Reshaping a nanobody against a Sphingobacterium endonuclease

How does a binder grip a surface that mixes greasy side chains, charged groups and exposed backbone? This site on a putative endonuclease from Sphingobacterium poses that problem, with a strand offering hydrogen bonds beside nonpolar helical residues.

Target sequence: MYFVYVLYSSALDRYYVGYTSDLFDRLKKHNNHHRGFTGRTSDWRIVYTEIYEEKLQAMDREQEIKSWKSRKRLINLISSAGSGHSD

Starting nanobody: DVQLVESGGGLVQAGGSLRLSCAASGFTFSKYIMYWGRQAPGKGREWVSGIQQDGSRKAYAKSVKGRFTISRDNAKNTLYLQMNNLKPEDTALYYCARTPLGPSDPEYWGQGTQVTVSS

All structures and binding effects here, however believable, are computed rather than measured. Numbering is sequential along each chain, without an antibody scheme, and every mutation is in the binder.

Initially, the nanobody's three binding loops (CDRs) divide the site. CDR1 and CDR2 meet the target strand around Thr49 and Ile51, while CDR3 reaches target Leu23, Phe24 and Ile46. This design is the current lead until a candidate improves on it.

Problem: What follows from changing threonine 99 to leucine and glycine 102 to glutamate, both in CDR3?

Solution: The candidate is about as likely to bind, by the model, and is not kept. Leu99 covers target Phe3 and Leu23 as threonine does, and Glu102, like glycine, only grazes the target. Some packing by binder Ile33 and Ala59 is lost.

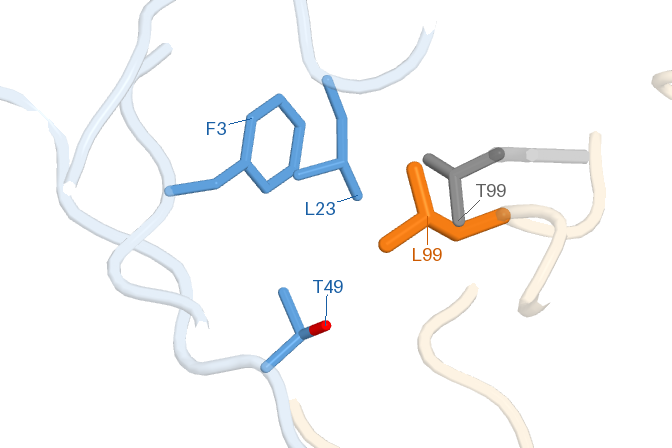
Threonine 99 (gray) to leucine (orange), with target Phe3, Leu23 and Thr49 (blue). Throughout, dashed lines are the polar contacts of just the one model drawn; a bond that most other predictions lack is treated as absent in the text.

Problem: How about tyrosine 35 to asparagine in CDR1, with leucine 101 to phenylalanine in CDR3?

Solution: The pair is computed to be unfavorable. Short, polar Asn35 hardly reaches target Met1, against which tyrosine rests. Phe101 meets target Gly84 but lacks leucine's backbone hydrogen bond to target Ile46. Either loss could matter.

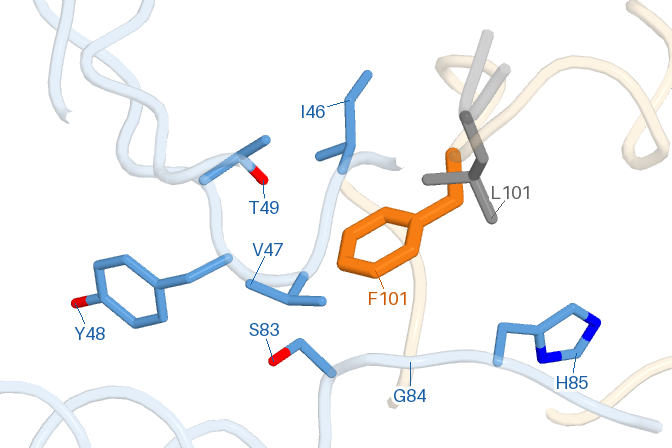
Leucine 101 to phenylalanine, with target Ile46, Val47 and Gly84.

Problem: What if glycine 50 goes to isoleucine in CDR2 and glycine 102 to proline in CDR3?

Solution: Binding is far less likely, by the model. Binder Gly50 skims target Met1 and Ile51, and binder Gly102 skims target Leu27, but the candidate cannot be placed reliably. Added bulk or a restricted backbone may be responsible.

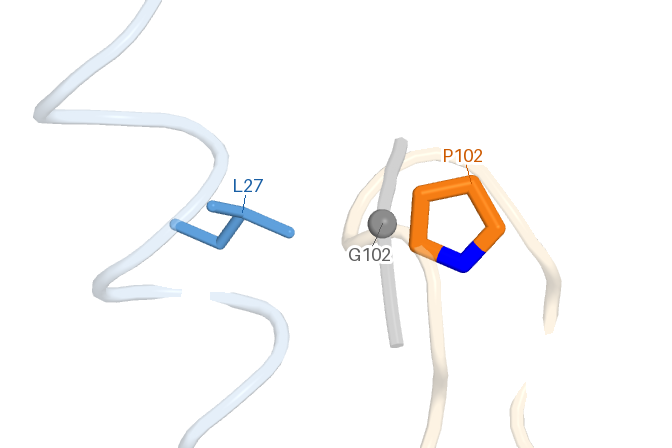
Glycine 102 to proline, overlaid on the earlier pose, with target Leu27.

Problem: How do glutamine 52 to valine in CDR2 and threonine 99 to phenylalanine in CDR3 fare?

Solution: They are computed to be strongly unfavorable, leaving no trustworthy complex. Valine's side chain cannot reproduce glutamine's hydrogen bonds to the backbone of target Thr49 and Ile51, and a ring at 99 may crowd target Phe3 and Leu23.

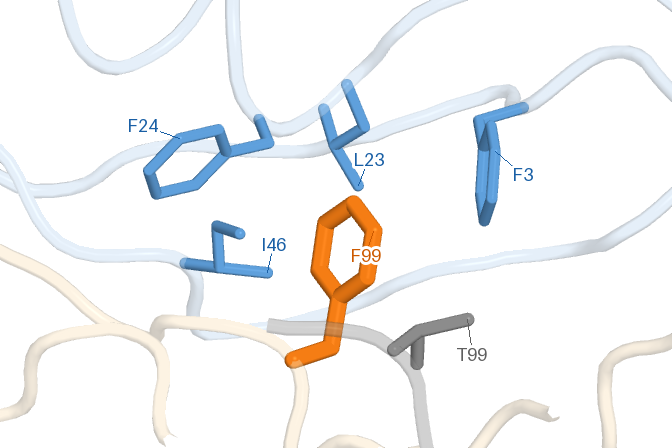
Threonine 99 to phenylalanine, with target Phe3, Leu23, Phe24 and Ile46.

Problem: What comes of isoleucine 33 to valine in CDR1 and glycine 50 to glutamate in CDR2?

Solution: By the model, this candidate is much less likely to bind, and its placement is uncertain. Binder Ile33 lies against target Phe3, Thr49, Glu50 and Ile51. Shortening it may loosen that fit, while Glu50 in the binder may push charge against nonpolar target Met1 and Ile51.

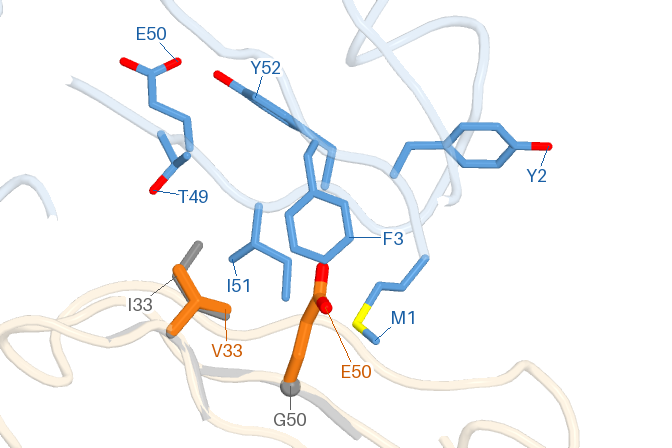
Isoleucine 33 to valine and glycine 50 to glutamate, overlaid on the earlier pose, with target Met1, Phe3 and Ile51.

Problem: And arginine 57 to glutamine in CDR2, with proline 103 to valine in CDR3?

Solution: The computed effect is roughly neutral, so the current lead stays. Gln57 keeps arginine's hydrogen bond to the target Ile51 backbone but loses its packing against target Ile51 and Tyr52. Val103 settles against target Asn31, which proline only brushes, perhaps compensating.

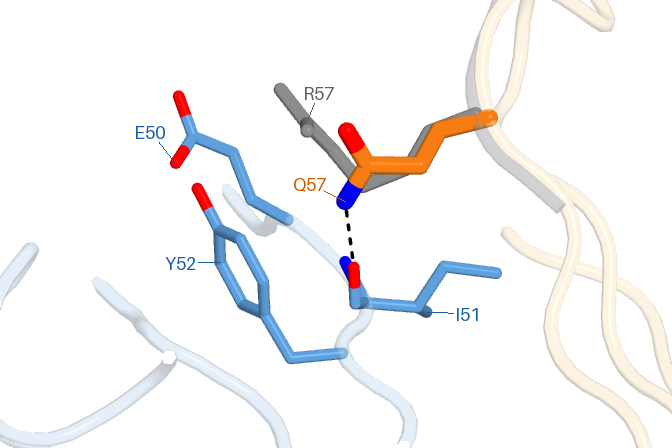
Arginine 57 to glutamine, with target Glu50, Ile51 and Tyr52.

Problem: At the same positions, what do arginine 57 to phenylalanine and proline 103 to methionine do?

Solution: They make binding less likely, by the model, and yield no dependable arrangement. Phenylalanine lacks the side-chain hydrogen-bond donor that arginine and glutamine can offer target Ile51. That is a plausible cause, though methionine may contribute.

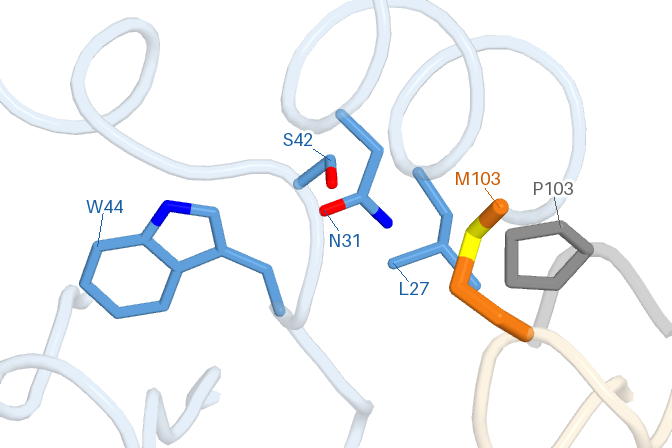
Proline 103 to methionine, with target Leu27, Asn31 and Trp44.

Problem: What happens with tyrosine 35 to isoleucine in CDR1 and proline 106 to valine in CDR3?

Solution: The pair is computed to be favorable and joins the current lead. Ile35 preserves the nonpolar contact with target Met1, while Val106, like proline, has no steady partner. The backbone hydrogen bond to target Ile46 passes from binder Leu101 to Gly102, and Leu101 now leans on target Val47. Binder Arg57 shifts its packing from target Ile51 to Glu50. Removing proline may let CDR3 resettle, but neither mutation is tested alone.

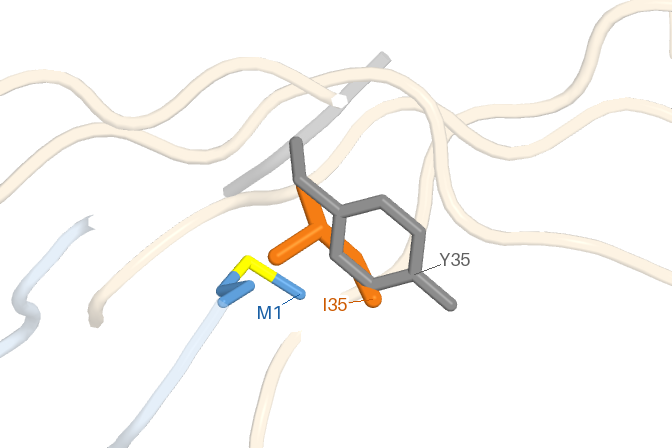
Tyrosine 35 to isoleucine, with target Met1.

Problem: How does the binder take glycine 26 to tyrosine in CDR1 and alanine 59 to histidine in CDR2?

Solution: It is far less likely to bind, by the model, and finds no convincing position. Binder Gly26 has no lasting target contact, but Ala59 fits against target Ile51 and Glu53, where histidine may be too large. Losing glycine could also strain CDR1.

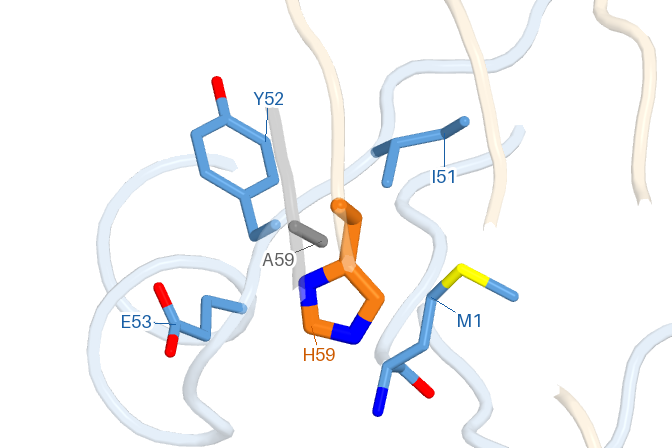
Alanine 59 to histidine, with target Met1, Ile51 and Glu53.

Problem: What about binder isoleucine 51 to tryptophan in CDR2, with proline 100 to valine in CDR3?

Solution: The computed result is highly unfavorable, with no reliable geometry. Binder Pro100 rests on target Leu23 and Phe24, and valine may not hold the same loop shape. Binder Ile51 scarcely meets the target, so tryptophan might instead disturb the nanobody itself.

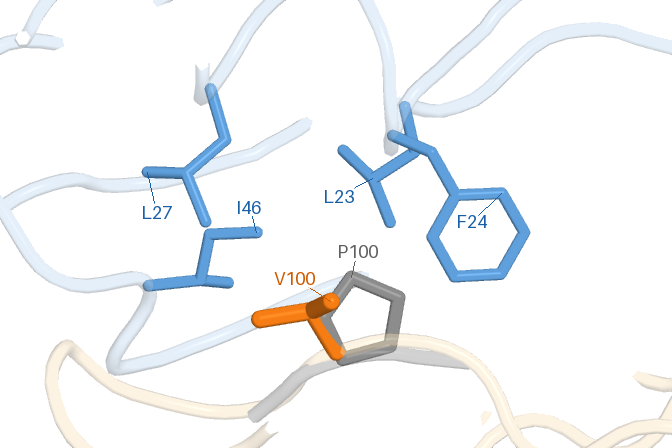
Proline 100 to valine, overlaid on the earlier pose, with target Leu23 and Phe24.

Problem: Where do alanine 59 to tryptophan in CDR2 and proline 103 to lysine in CDR3 leave the design?

Solution: They leave it much less likely to bind, by the model, with its orientation unresolved. Another large ring replaces alanine beside target Ile51 and Glu53, again suggesting limited room. Lysine may also be repelled by target Arg45, which proline lightly touches.

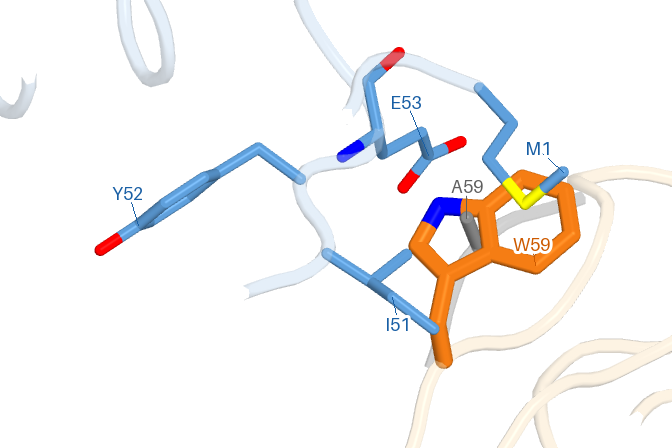
Alanine 59 to tryptophan, with target Ile51, Tyr52 and Glu53.

Problem: What is the effect of lysine 31 to arginine in CDR1 and glutamine 53 to histidine in CDR2?

Solution: Binding is more likely, by the model, and both mutations are carried forward. Gln53 by now only brushes target Thr49, whereas His53 sits against target Ala81. Arg31 skims target Gly82 through Gly84, as lysine does, and extends to target Ala81 and Asp87. Binder Ile35, Arg57 and Pro103 gain packing with target Phe3, Ile51 and Asp87, respectively. Broader coverage may explain the gain.

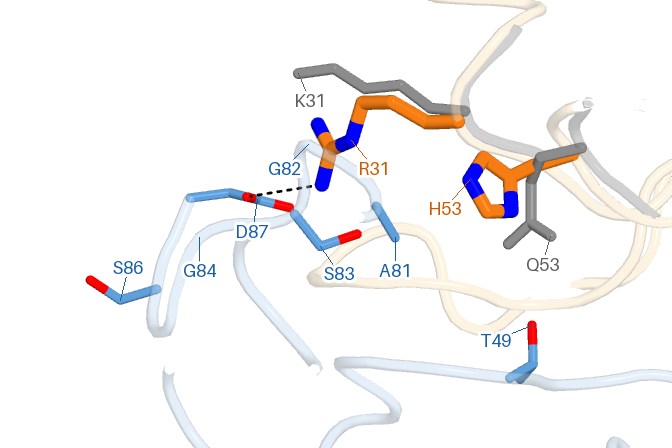
Lysine 31 to arginine and glutamine 53 to histidine, with target Thr49, Ala81, Gly82 and Asp87.

Problem: Within CDR3, how do threonine 99 to leucine and serine 104 to asparagine fare?

Solution: This combination is computed to be unfavorable. Leu99 keeps target Phe3 but trades target Leu23 for Phe24, and neither residue at 104 engages steadily. Binder Ile33 loses target Phe3 and Ile51, and binder Gln52 loses target Glu50. Both leucine candidates separate Ile33 from target Phe3, hinting at competition for space.

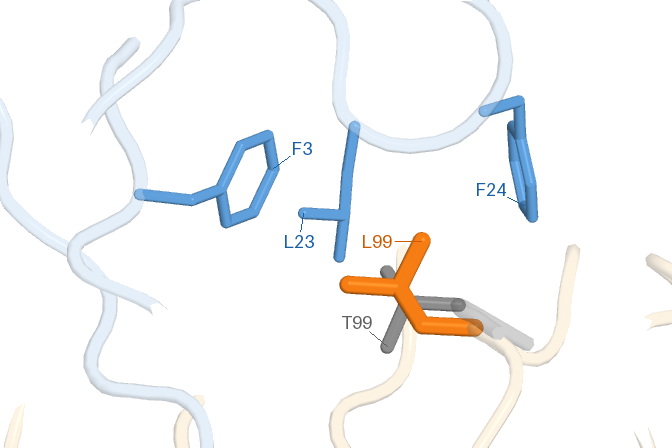
Threonine 99 to leucine, with target Phe3, Leu23 and Phe24.

Problem: In the same loop, what of glycine 102 to glutamate and valine 106 to isoleucine?

Solution: The candidate is less likely to bind, by the model. Ile106 grazes target Phe24 as valine now does, but Glu102 gives up the backbone hydrogen bond to target Ile46, which returns to binder Leu101. CDR3 gains contacts with target Leu27 and Arg45, apparently too little to offset packing lost by binder Ile33, Ile35 and Arg57.

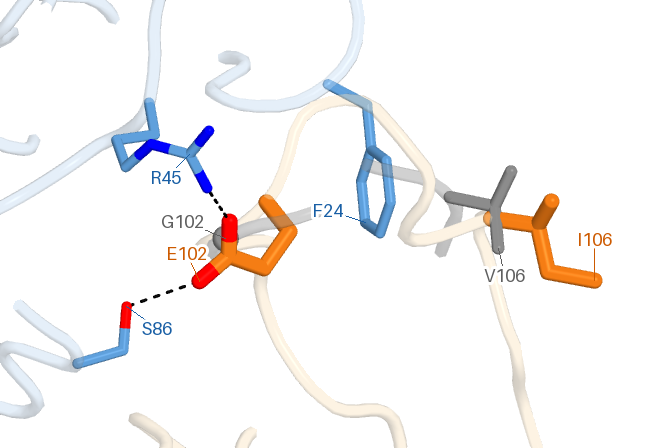
Glycine 102 to glutamate and valine 106 to isoleucine, with the old binder overlaid on the new pose beside target Phe24 and Arg45.

Problem: What if CDR2 changes glutamine 52 to arginine and histidine 53 to tyrosine?

Solution: That is computed to be very unfavorable, and the binder shifts. Tyr53 retains target Ala81, but Arg52 keeps only the hydrogen bond to target Thr49, losing glutamine's hold on target Glu50 and Ile51. Binder Ala59 leaves target Ile51 and Glu53, and new CDR3 contacts seem unable to compensate.

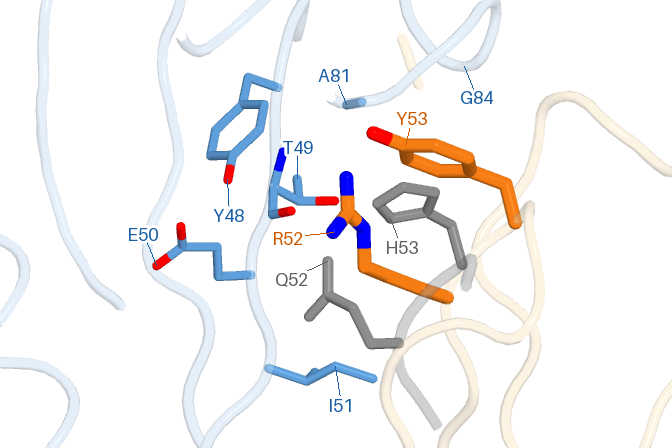
Glutamine 52 to arginine and histidine 53 to tyrosine, with target Thr49, Ile51 and Ala81.

Problem: How about isoleucine 33 to tryptophan in CDR1 and histidine 53 to valine in CDR2?

Solution: By the model, binding becomes far less likely, and no credible complex emerges. Tryptophan may overfill isoleucine's space between target Phe3 and the strand, while valine may fall short of histidine's partner, target Ala81.

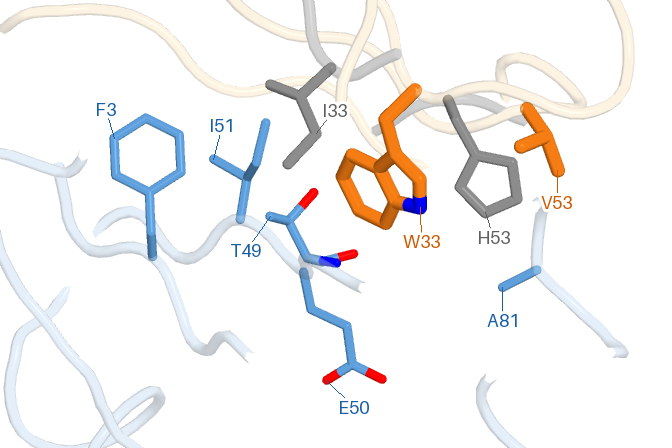
Isoleucine 33 to tryptophan and histidine 53 to valine, with target Phe3, Ile51 and Ala81.

Problem: What results from binder isoleucine 51 to valine in CDR2 and proline 100 to aspartate in CDR3?

Solution: These mutations are computed to be strongly unfavorable. Binder position 51 stays marginal, but Asp100 abandons target Leu23 and Phe24, plausibly because a carboxylate prefers water to that greasy patch. Binder Thr99 also loses its packing. Binder Leu101 moves from target Val47 to Leu23, and binder His53 gains a hydrogen bond to target Ala81, without rescuing the design.

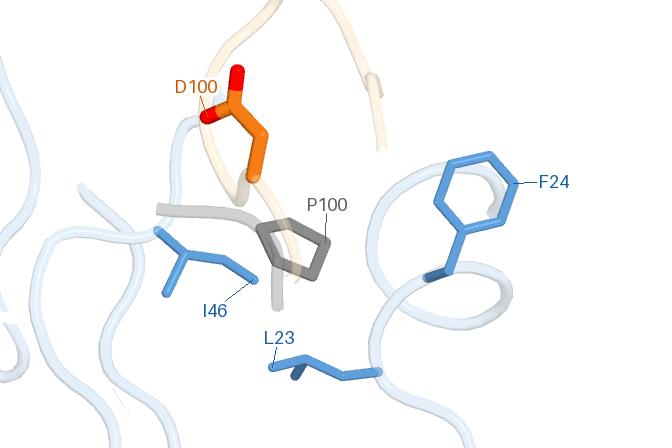
Proline 100 to aspartate, with target Leu23, Phe24 and Ile46.

Problem: And arginine 31 to asparagine in CDR1, with proline 100 to methionine in CDR3?

Solution: This candidate is much less likely to bind, by the model. Asn31 remains peripheral. Met100 touches target Phe24 and Leu27 instead of Leu23 and Phe24, binder Leu101 loses target Val47, and the bond to target Ile46 slips from binder Gly102 to Leu101. Alongside the valine and aspartate results, this suggests that proline's shape matters beyond its nonpolar character.

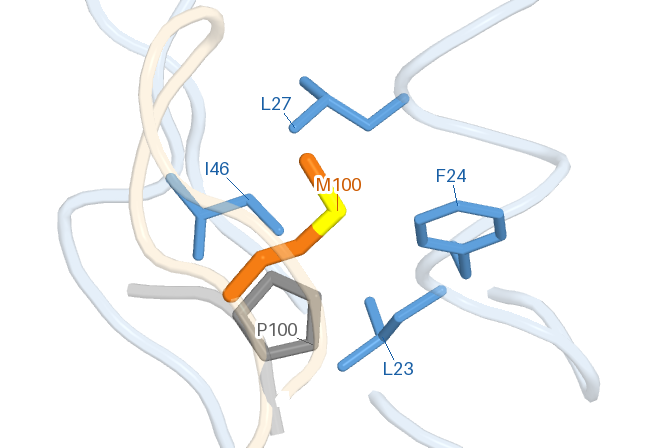
Proline 100 to methionine, with target Leu23, Phe24 and Leu27.

Problem: What do proline 103 to aspartate and serine 104 to asparagine do in CDR3?

Solution: They are computed to be favorable and enter the current lead. Proline's packing against target Asp87 gives way to a glancing contact between Asp103 and target Arg45, while position 104 still lacks a steady partner. Binder Thr99 loses target Leu23, and binder Asp105 loses target Leu27. Charge attraction may help, but the contacts alone do not explain the gain.

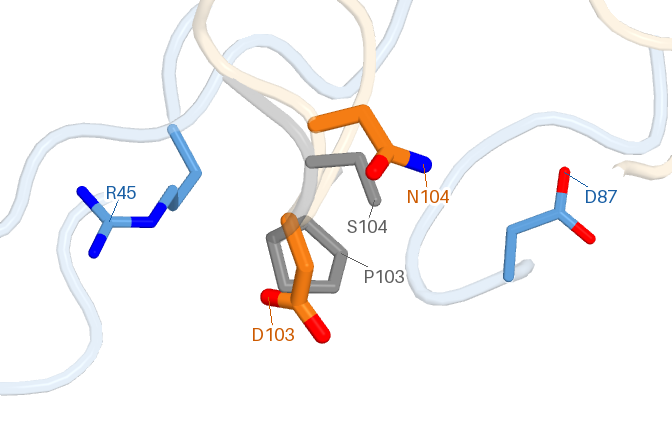
Proline 103 to aspartate and serine 104 to asparagine, with target Arg45 and Asp87.

This candidate is the best overall and, by the model, far more likely to bind than the start. It carries Arg31, Ile35, His53, Asp103, Asn104 and Val106, and its interface is predicted with confidence.

Final nanobody: DVQLVESGGGLVQAGGSLRLSCAASGFTFSRYIMIWGRQAPGKGREWVSGIQHDGSRKAYAKSVKGRFTISRDNAKNTLYLQMNNLKPEDTALYYCARTPLGDNDVEYWGQGTQVTVSS

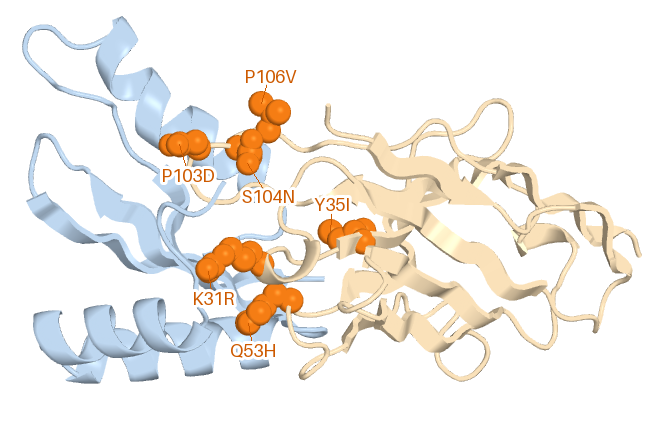
The final complex, with the target pale blue, the binder pale orange and the mutated side chains as orange spheres.

What, then, does this target want? The predictions favor hydrogen bonds to its backbone, surrounded by closely fitted packing. Binder Gln52 bonds to target Thr49 and Ile51, supported by a donor such as arginine at binder position 57. Medium-sized, nonpolar binder Ile33 and small Ala59 fit alongside. From the binder's framework, Trp47 covers target Met1, while Tyr60 makes a backbone hydrogen bond and Lys65 a salt bridge to target Glu53.

In CDR3, the predictions favor compact Thr99 against target Phe3, rigid Pro100 against target Leu23 and Phe24, nonpolar Leu101 against target Ile46 and Val47, and Gly102 pairing with the target Ile46 backbone. The margins allow more variation: in the final binder, Arg31 bonds to the target Gly82 backbone, His53 meets target Ala81 and Val106 meets target Phe24.

The predictions discourage large rings at binder positions 33, 59 and 99, bulk or charge at 50, and replacing Gln52 or Pro100. Because the mutations come in pairs, each of these preferences remains an inference.